Student: The target is the preprotein translocase subunit SecB-like protein from Saprospira grandis: MKLKLSKTIAPEFYLKHVPKATELVEAKLNLGFKQIYPSEQARRFDIQFHLNLLVPEGYELQVVYTAIFSTEEDIDEQFKTSDFPRVNAPAIAYPFLRAFVGQLSLNAGYKALLLPSINFTEFKQ

The starting nanobody, numbered sequentially along its chain, is: QVQLQESGGGLVQAGGSLRLSCAVSGSIRDFPIMDWYRQAPGKQRELVASLIGFGRTEYADSVKGRFTITRDNAKNTVYLQMNSLKPEDTAVYYCHAQGVWYSGKIRAGDYWGQGTQVTVSS

The predicted pose of the binder on its target:
């Protein structure tokens, strides 16, 4: 089945000064993601990322980032338990989140952040 | 490693209340997503409530206004307050945590508790 990334949106984010973060040797990241299946939209699902960063330049960055996908066929329960929404979709969307974070940090006057590579096969839902 | 232990389930009459607890133990404690799921017999597991970074909460439409998810960081415990319970809320409730952490190395985790039974009688 083909997945098509239709749109990305960052509905909520903030950057906050955190002077204590300057005690860090390296950035700390935690990231989660969820699948969202809007009711009565048989060929749409979303991947919503929740990213938290604490960065040695002295700031915290928190981002909610939504990737909207469409499918060629109706989504059923077999699809929902497959690797498409659990692995493939977050892997397709993550580079866009990575680019967003890099630009956001740079535009805020800091060094551009480079998020690490992530293996989404390590998540089982 | 990481262990999730649910408690607080039981038998309650319709209209009643229960509070479920999920105690988090182990080497990783700062999860970006903490969830409650439930699974009724013969049905697939469904998301009930999420506690997400920034303190954001999200709920299934069927429980909005009745259920509240909260976290006590000092006790490393997540709660699900369930009010105005209905027979349709009868299920095994599962605590779930996930995240990716980076501090020189990547650690990834996707953890489930064993579940606690909630039975709502008419």

Tutor: All structures and binding effects here are a prediction model's presumably reasonable guesses, not measurements.

Student: Do the nanobody mutations R56K and E58Y give better predicted affinity?

Tutor: Yes, better, and this becomes the working design. In CDR2, K56 keeps the salt bridge to target E12 and adds contact with H50. E58 only grazes target Q48, whereas Y58 hydrogen-bonds to it and rests against I36. Either mutation could be responsible.

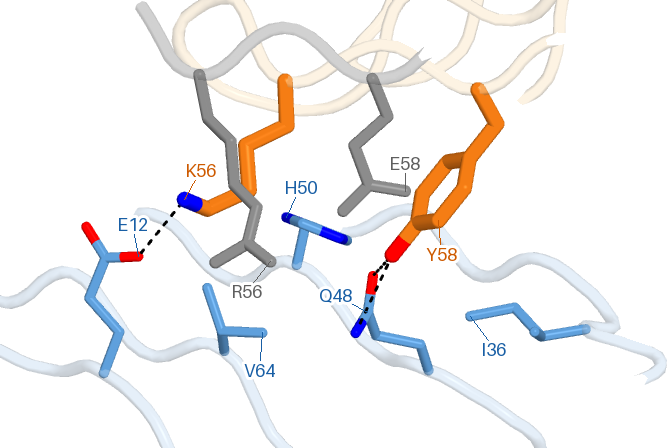
R56K and E58Y near target E12, I36, Q48 and H50, with old side chains gray, new ones orange and target residues blue. Here and below, any dashes link polar atoms that lie close in one sampled model; the description keeps to bonds found in a majority of the models.

Student: Would G99D and G104V tighten or loosen the modelled grip?

Tutor: Loosen it greatly. In CDR3, G99 lies near target L31 and F123, and G104's backbone hydrogen-bonds to target E26. The variant has no reliable pose, so a need for glycine's small size or flexibility is only a guess.

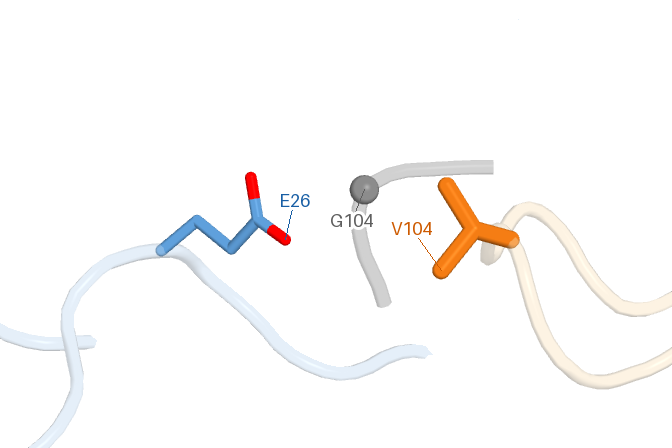
G104V near target E26, with the variant laid onto the earlier pose.

Student: How's predicted binding affected by D35R, Y58F and Y102L?

Tutor: Very negatively, and the nanobody cannot be placed with confidence. D35R puts a positive charge where CDR1 pairs with target K34, a plausible culprit. But Y58F also removes a hydroxyl by target Q48, and Y102L removes a ring lying against target L29 and P116.

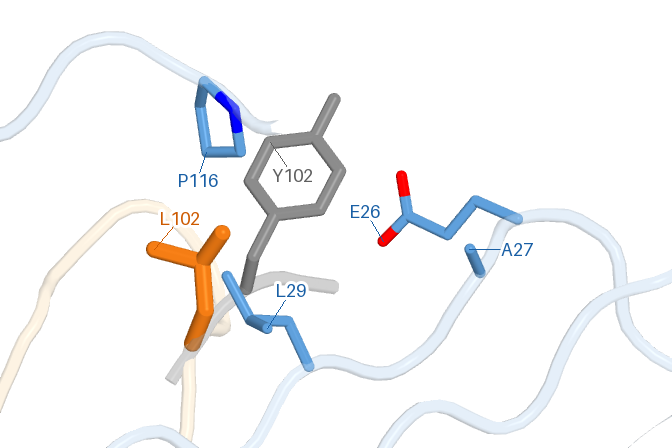
Y102L near target L29 and P116.

Student: Do G53E and G109Y improve on the working design's predicted affinity?

Tutor: No, it's about equal, so neither stays. In CDR2, G53 skims target H50, while E53 hydrogen-bonds to target N52 without evident net benefit. CDR3 position 109 makes little contact either way.

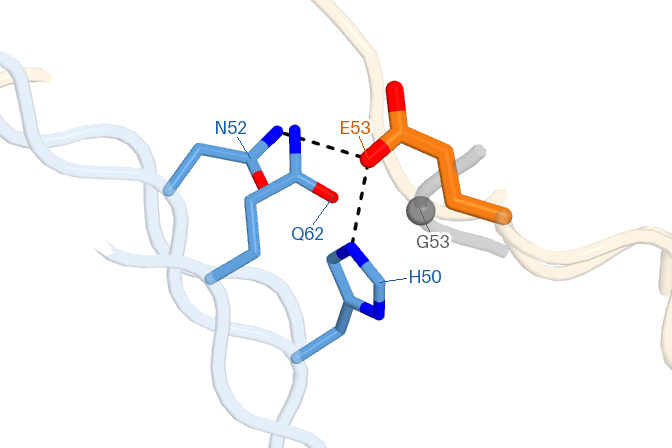
G53E near target H50, N52 and Q62.

Student: Would I106W tighten or loosen the computed grip?

Tutor: Loosen it, so isoleucine stays. In this CDR3 pose, tryptophan keeps the contact with target P116 and adds L29, while binder K56 loses target H50. Those small shifts don't clearly explain the decline.

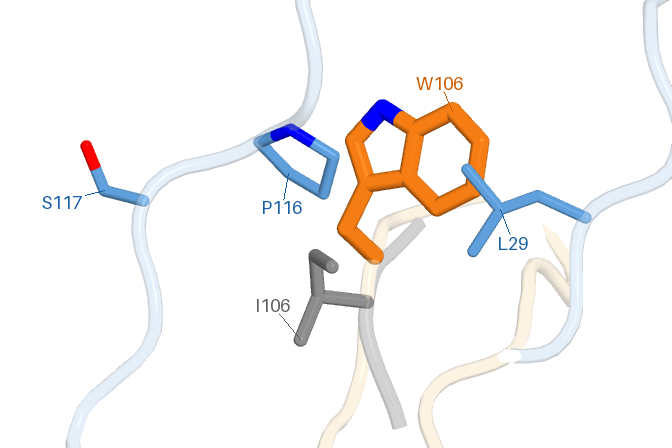
I106W near target L29, P116 and S117.

Student: How's modelled binding affected by D30R, I52L and W101Y?

Tutor: Positively, and all three are carried forward. L52 sits against target K34 and H50, as isoleucine does, while R30 in CDR1 and Y101 in CDR3 engage target N30 less than their predecessors. Binder P32, I33 and the G53 backbone all gain contact with target H50, so a better fit there may explain this step.

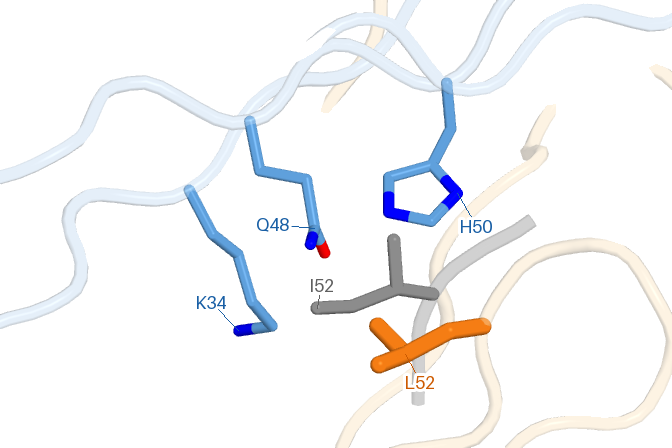
I52L near target K34, Q48 and H50.

Student: Do Q98N, S103G and I106L give better expected affinity?

Tutor: No, about equal, and the working design stands. In CDR3, N98 adds a hydrogen bond to target F33's backbone, but L106 has less hold on target P116 than isoleucine. Position 103 remains peripheral. Gains and losses may cancel.

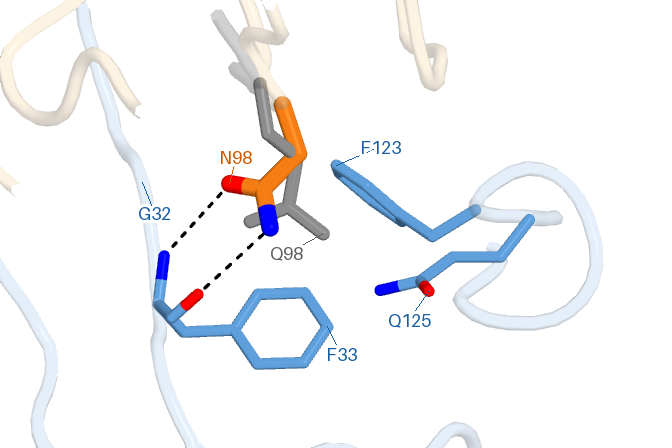
Q98N near target F33 and F123.

Student: Would P32A, D35E and G99F tighten or loosen the predicted grip?

Tutor: Loosen it sharply. In CDR1, proline meets target N30, L31 and H50, while alanine keeps only L31. E35 preserves the salt bridge to target K34, and F99 adds bulk with little contact. Lost proline packing may matter, though this step doesn't isolate it.

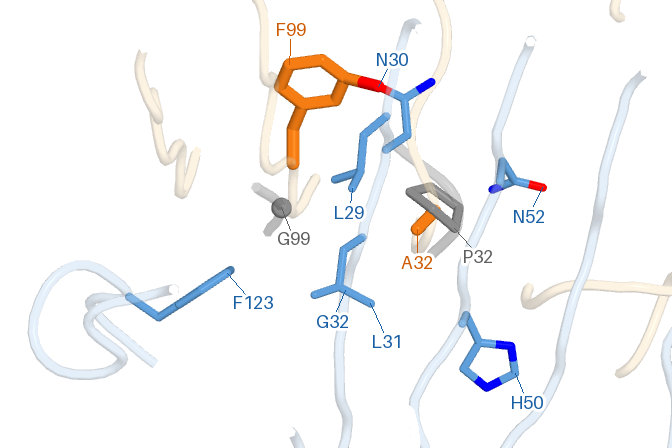
P32A and G99F near target N30, L31, H50 and F123.

Student: How's computed binding affected by I33L and V100I?

Tutor: Negatively. Like isoleucine, L33 contacts target G32, F33, K34 and H50. I100 keeps the backbone hydrogen bond to target L31 and adds packing there. The contacts don't account for the loss.

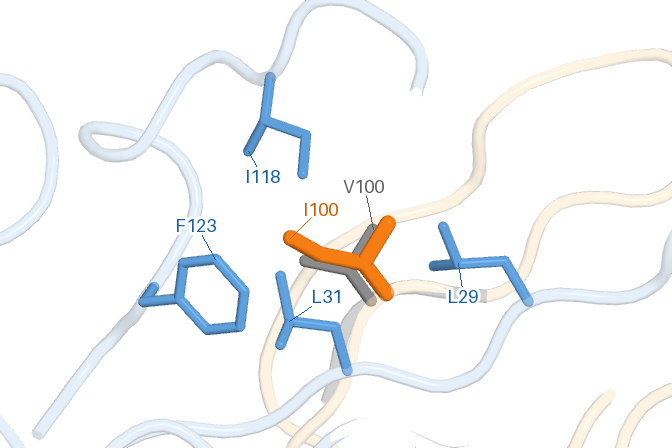
V100I near target L31, I118 and F123.

Student: Do R30K, I33S and Y101W give better predicted affinity?

Tutor: No, poorer. S33 trades isoleucine's broad packing for a hydrogen bond to target K34, and binder G53 loses its bond to target H50. That probably outweighs W101's renewed contact with target N30. Position 30 stays marginal.

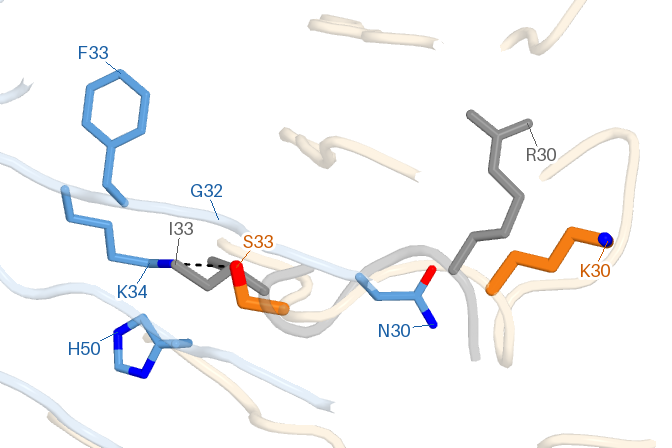
I33S and R30K near target N30, K34 and H50.

Student: Would F54P tighten or loosen the modelled grip?

Tutor: Loosen it. This CDR2 phenylalanine covers target E12, F13, Y14, Q62 and V64, whereas proline merely brushes Q62. Neighbouring contacts with target H50 also disappear. Proline likely both uncovers this patch of strands and reshapes the loop.

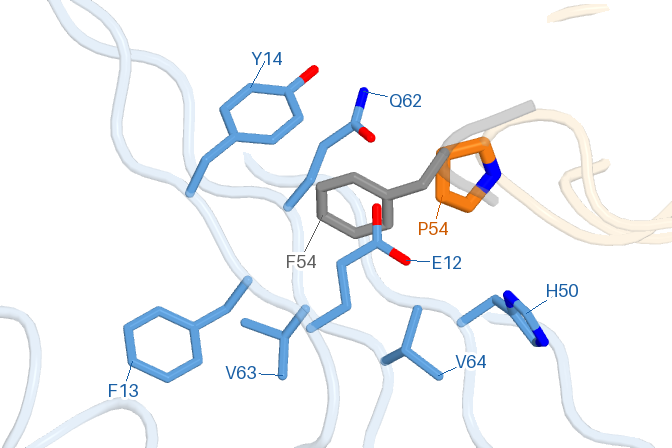
F54P near target E12, F13, Y14, Q62 and V64.

Student: How's predicted binding affected by I106W in the current working design?

Tutor: Positively, and it stays. Where isoleucine rests only on target P116, tryptophan now also reaches L29, L31, I118 and F123, and hydrogen-bonds to the backbone of P116 and S117. Its large ring seems to fill a hydrophobic pocket. The two attempts differ by D30R, I52L and W101Y, so the surrounding sequence apparently affects how it settles.

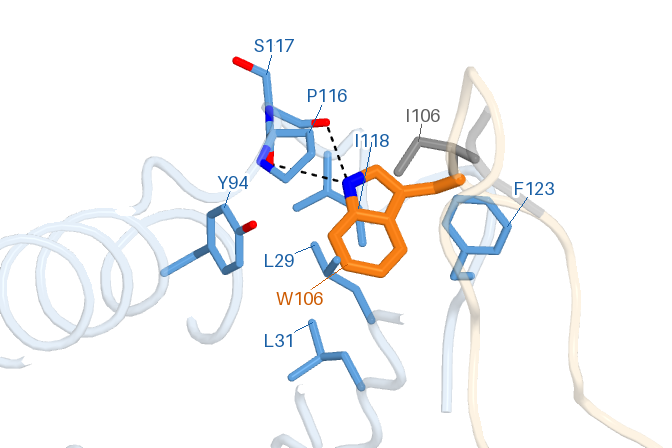
I106W near target L29, L31, P116, S117, I118 and F123.

Student: Do K56R, V100I and Y102W give better computed affinity?

Tutor: Yes, better, and all join the working design. R56 keeps the salt bridge to target E12 and adds contact with V64. I100 reaches target I118, which valine no longer does. W102 preserves tyrosine's backbone bond to target L29 and its packing against L29 and P116. Fuller hydrophobic packing may help, but the credit can't be divided.

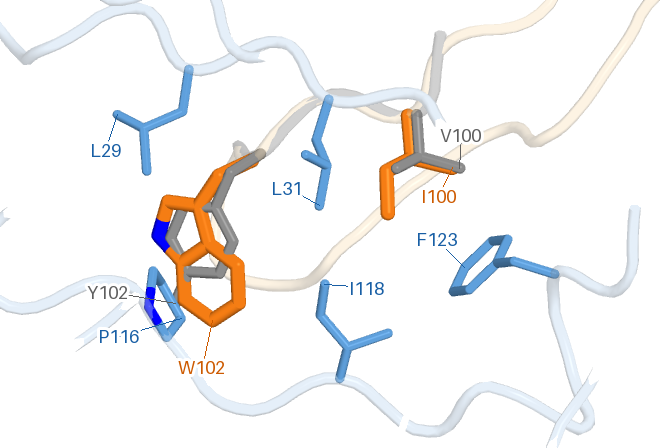
V100I and Y102W near target L29, L31, P116 and I118.

Student: Would G53D, Q98F and S103R tighten or loosen the expected grip?

Tutor: Loosen it. D53 gains hydrogen bonds to target N52 and Q62, but F98 gives up glutamine's bonds to target Q125 and the F33 backbone. R103 replaces a barely engaged serine with a positive charge beside target K28. Lost bonds and repulsion could both contribute.

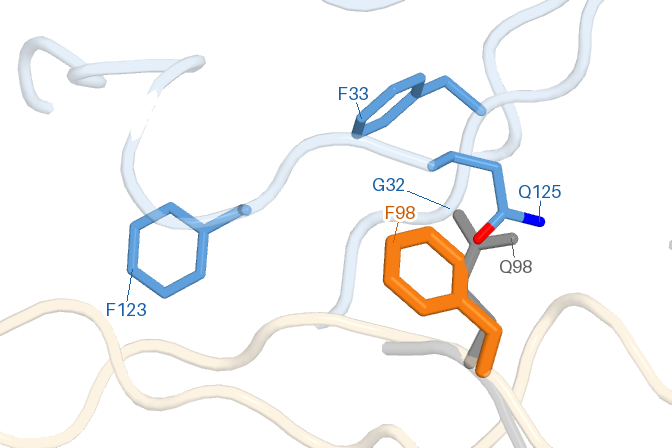
Q98F near target G32, F33 and Q125.

Student: How's predicted binding affected by R29K?

Tutor: It isn't, really, so arginine stays. Both positive side chains at this CDR1 position scarcely reach target N52, leaving little to gain or lose.

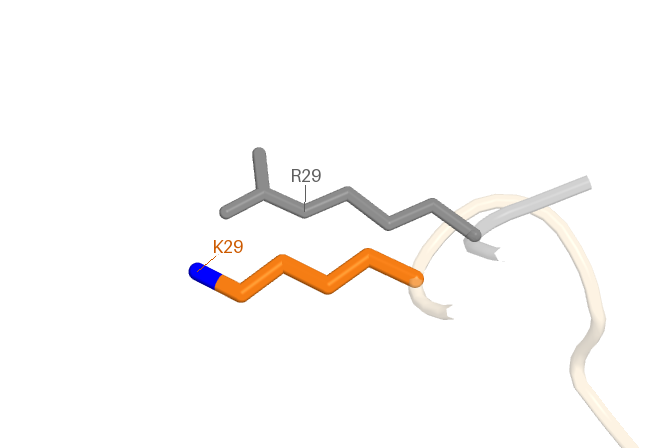
R29K, with no target residue close enough to draw.

Student: Do R56M, Y101I and W106L give better modelled affinity?

Tutor: No, poorer. M56 still touches target V64 but cannot form the salt bridge to E12. L106 loses tryptophan's hydrogen bonds and most of its packing. These seem likelier causes than position 101, which makes little contact either way.

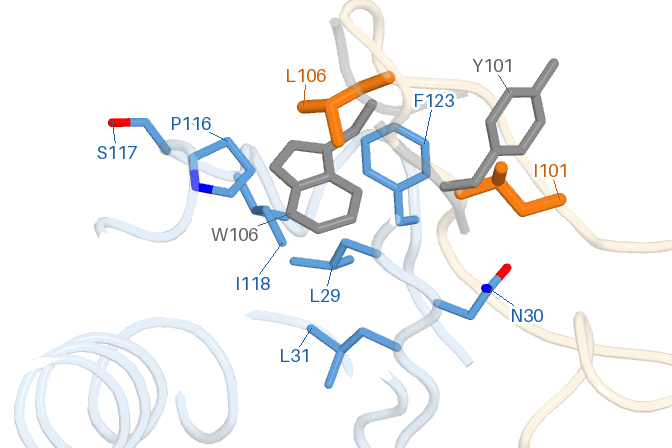
W106L and Y101I near target N30, P116, I118 and F123.

Student: Would F54W tighten or loosen the predicted grip?

Tutor: Loosen it. Tryptophan retains target E12, F13, Y14 and V64 but loses Q62 and V63. This patch appears to suit phenylalanine's shape better than a larger ring.

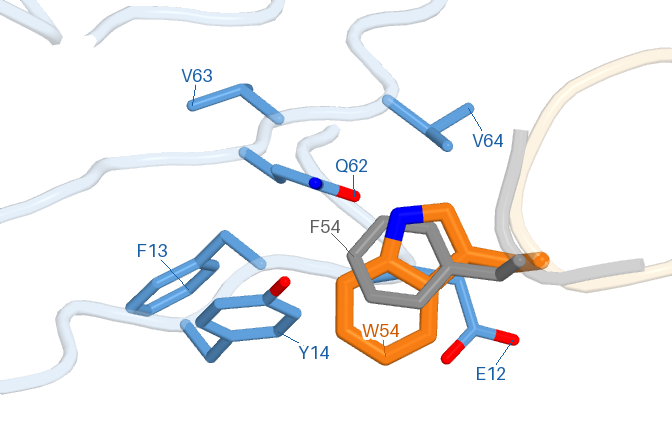
F54W near target Y14, Q62, V63 and V64.

Student: How's computed binding affected by L52Y, F54Y and I100V?

Tutor: Very negatively. Y52 still meets target K34 and H50, but Y54 keeps only Q62 from phenylalanine's patch, and V100 loses target I118. Binder G53 and W106 also lose hydrogen bonds. The bulkier, more polar tyrosines may displace CDR2, though no single cause is isolated.

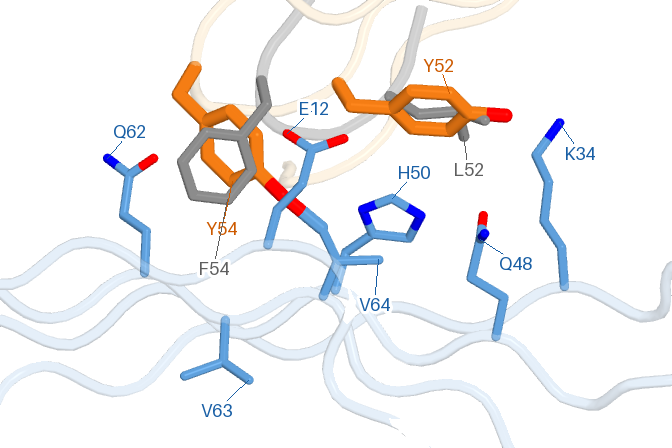
F54Y and L52Y near target K34, H50 and Q62.

Student: Which design comes out best overall?

Tutor: The one carrying D30R, I52L, E58Y, V100I, W101Y, Y102W and I106W, with position 56 back to arginine. It is predicted to bind far better than the start, with a confidently modelled interface: QVQLQESGGGLVQAGGSLRLSCAVSGSIRRFPIMDWYRQAPGKQRELVASLLGFGRTYYADSVKGRFTITRDNAKNTVYLQMNSLKPEDTAVYYCHAQGIYWSGKWRAGDYWGQGTQVTVSS

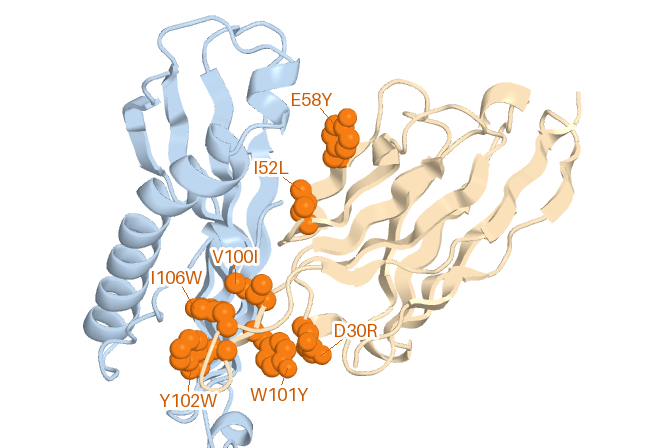
The final complex, with the target pale blue, the binder pale orange and side chains that differ from the start as orange spheres.

Student: What does this target want from a binder?

Tutor: The predictions favor a CDR3 that pairs its backbone with target L29 and L31 and covers the hydrophobic surface they form with P116, I118 and F123. Binder I100, W102 and W106 do this, though W106's benefit depends on the surrounding sequence.

In CDR1 and CDR2, they favor nonpolar P32, I33 and L52 around target H50, and phenylalanine at 54 against the strands bearing target Y14 and V64. The preferred polar partners are an acidic residue at 35 for target K34, a basic one at 56 for target E12, and an amide at 98 for target F33's backbone.

They argue against proline or tryptophan at binder position 54. Less certainly, since these come in combinations, they disfavor tyrosines at 52 and 54, shrinking P32, I33 or W106, replacing G99 or G104, and placing positive charges beside target K28 or K34.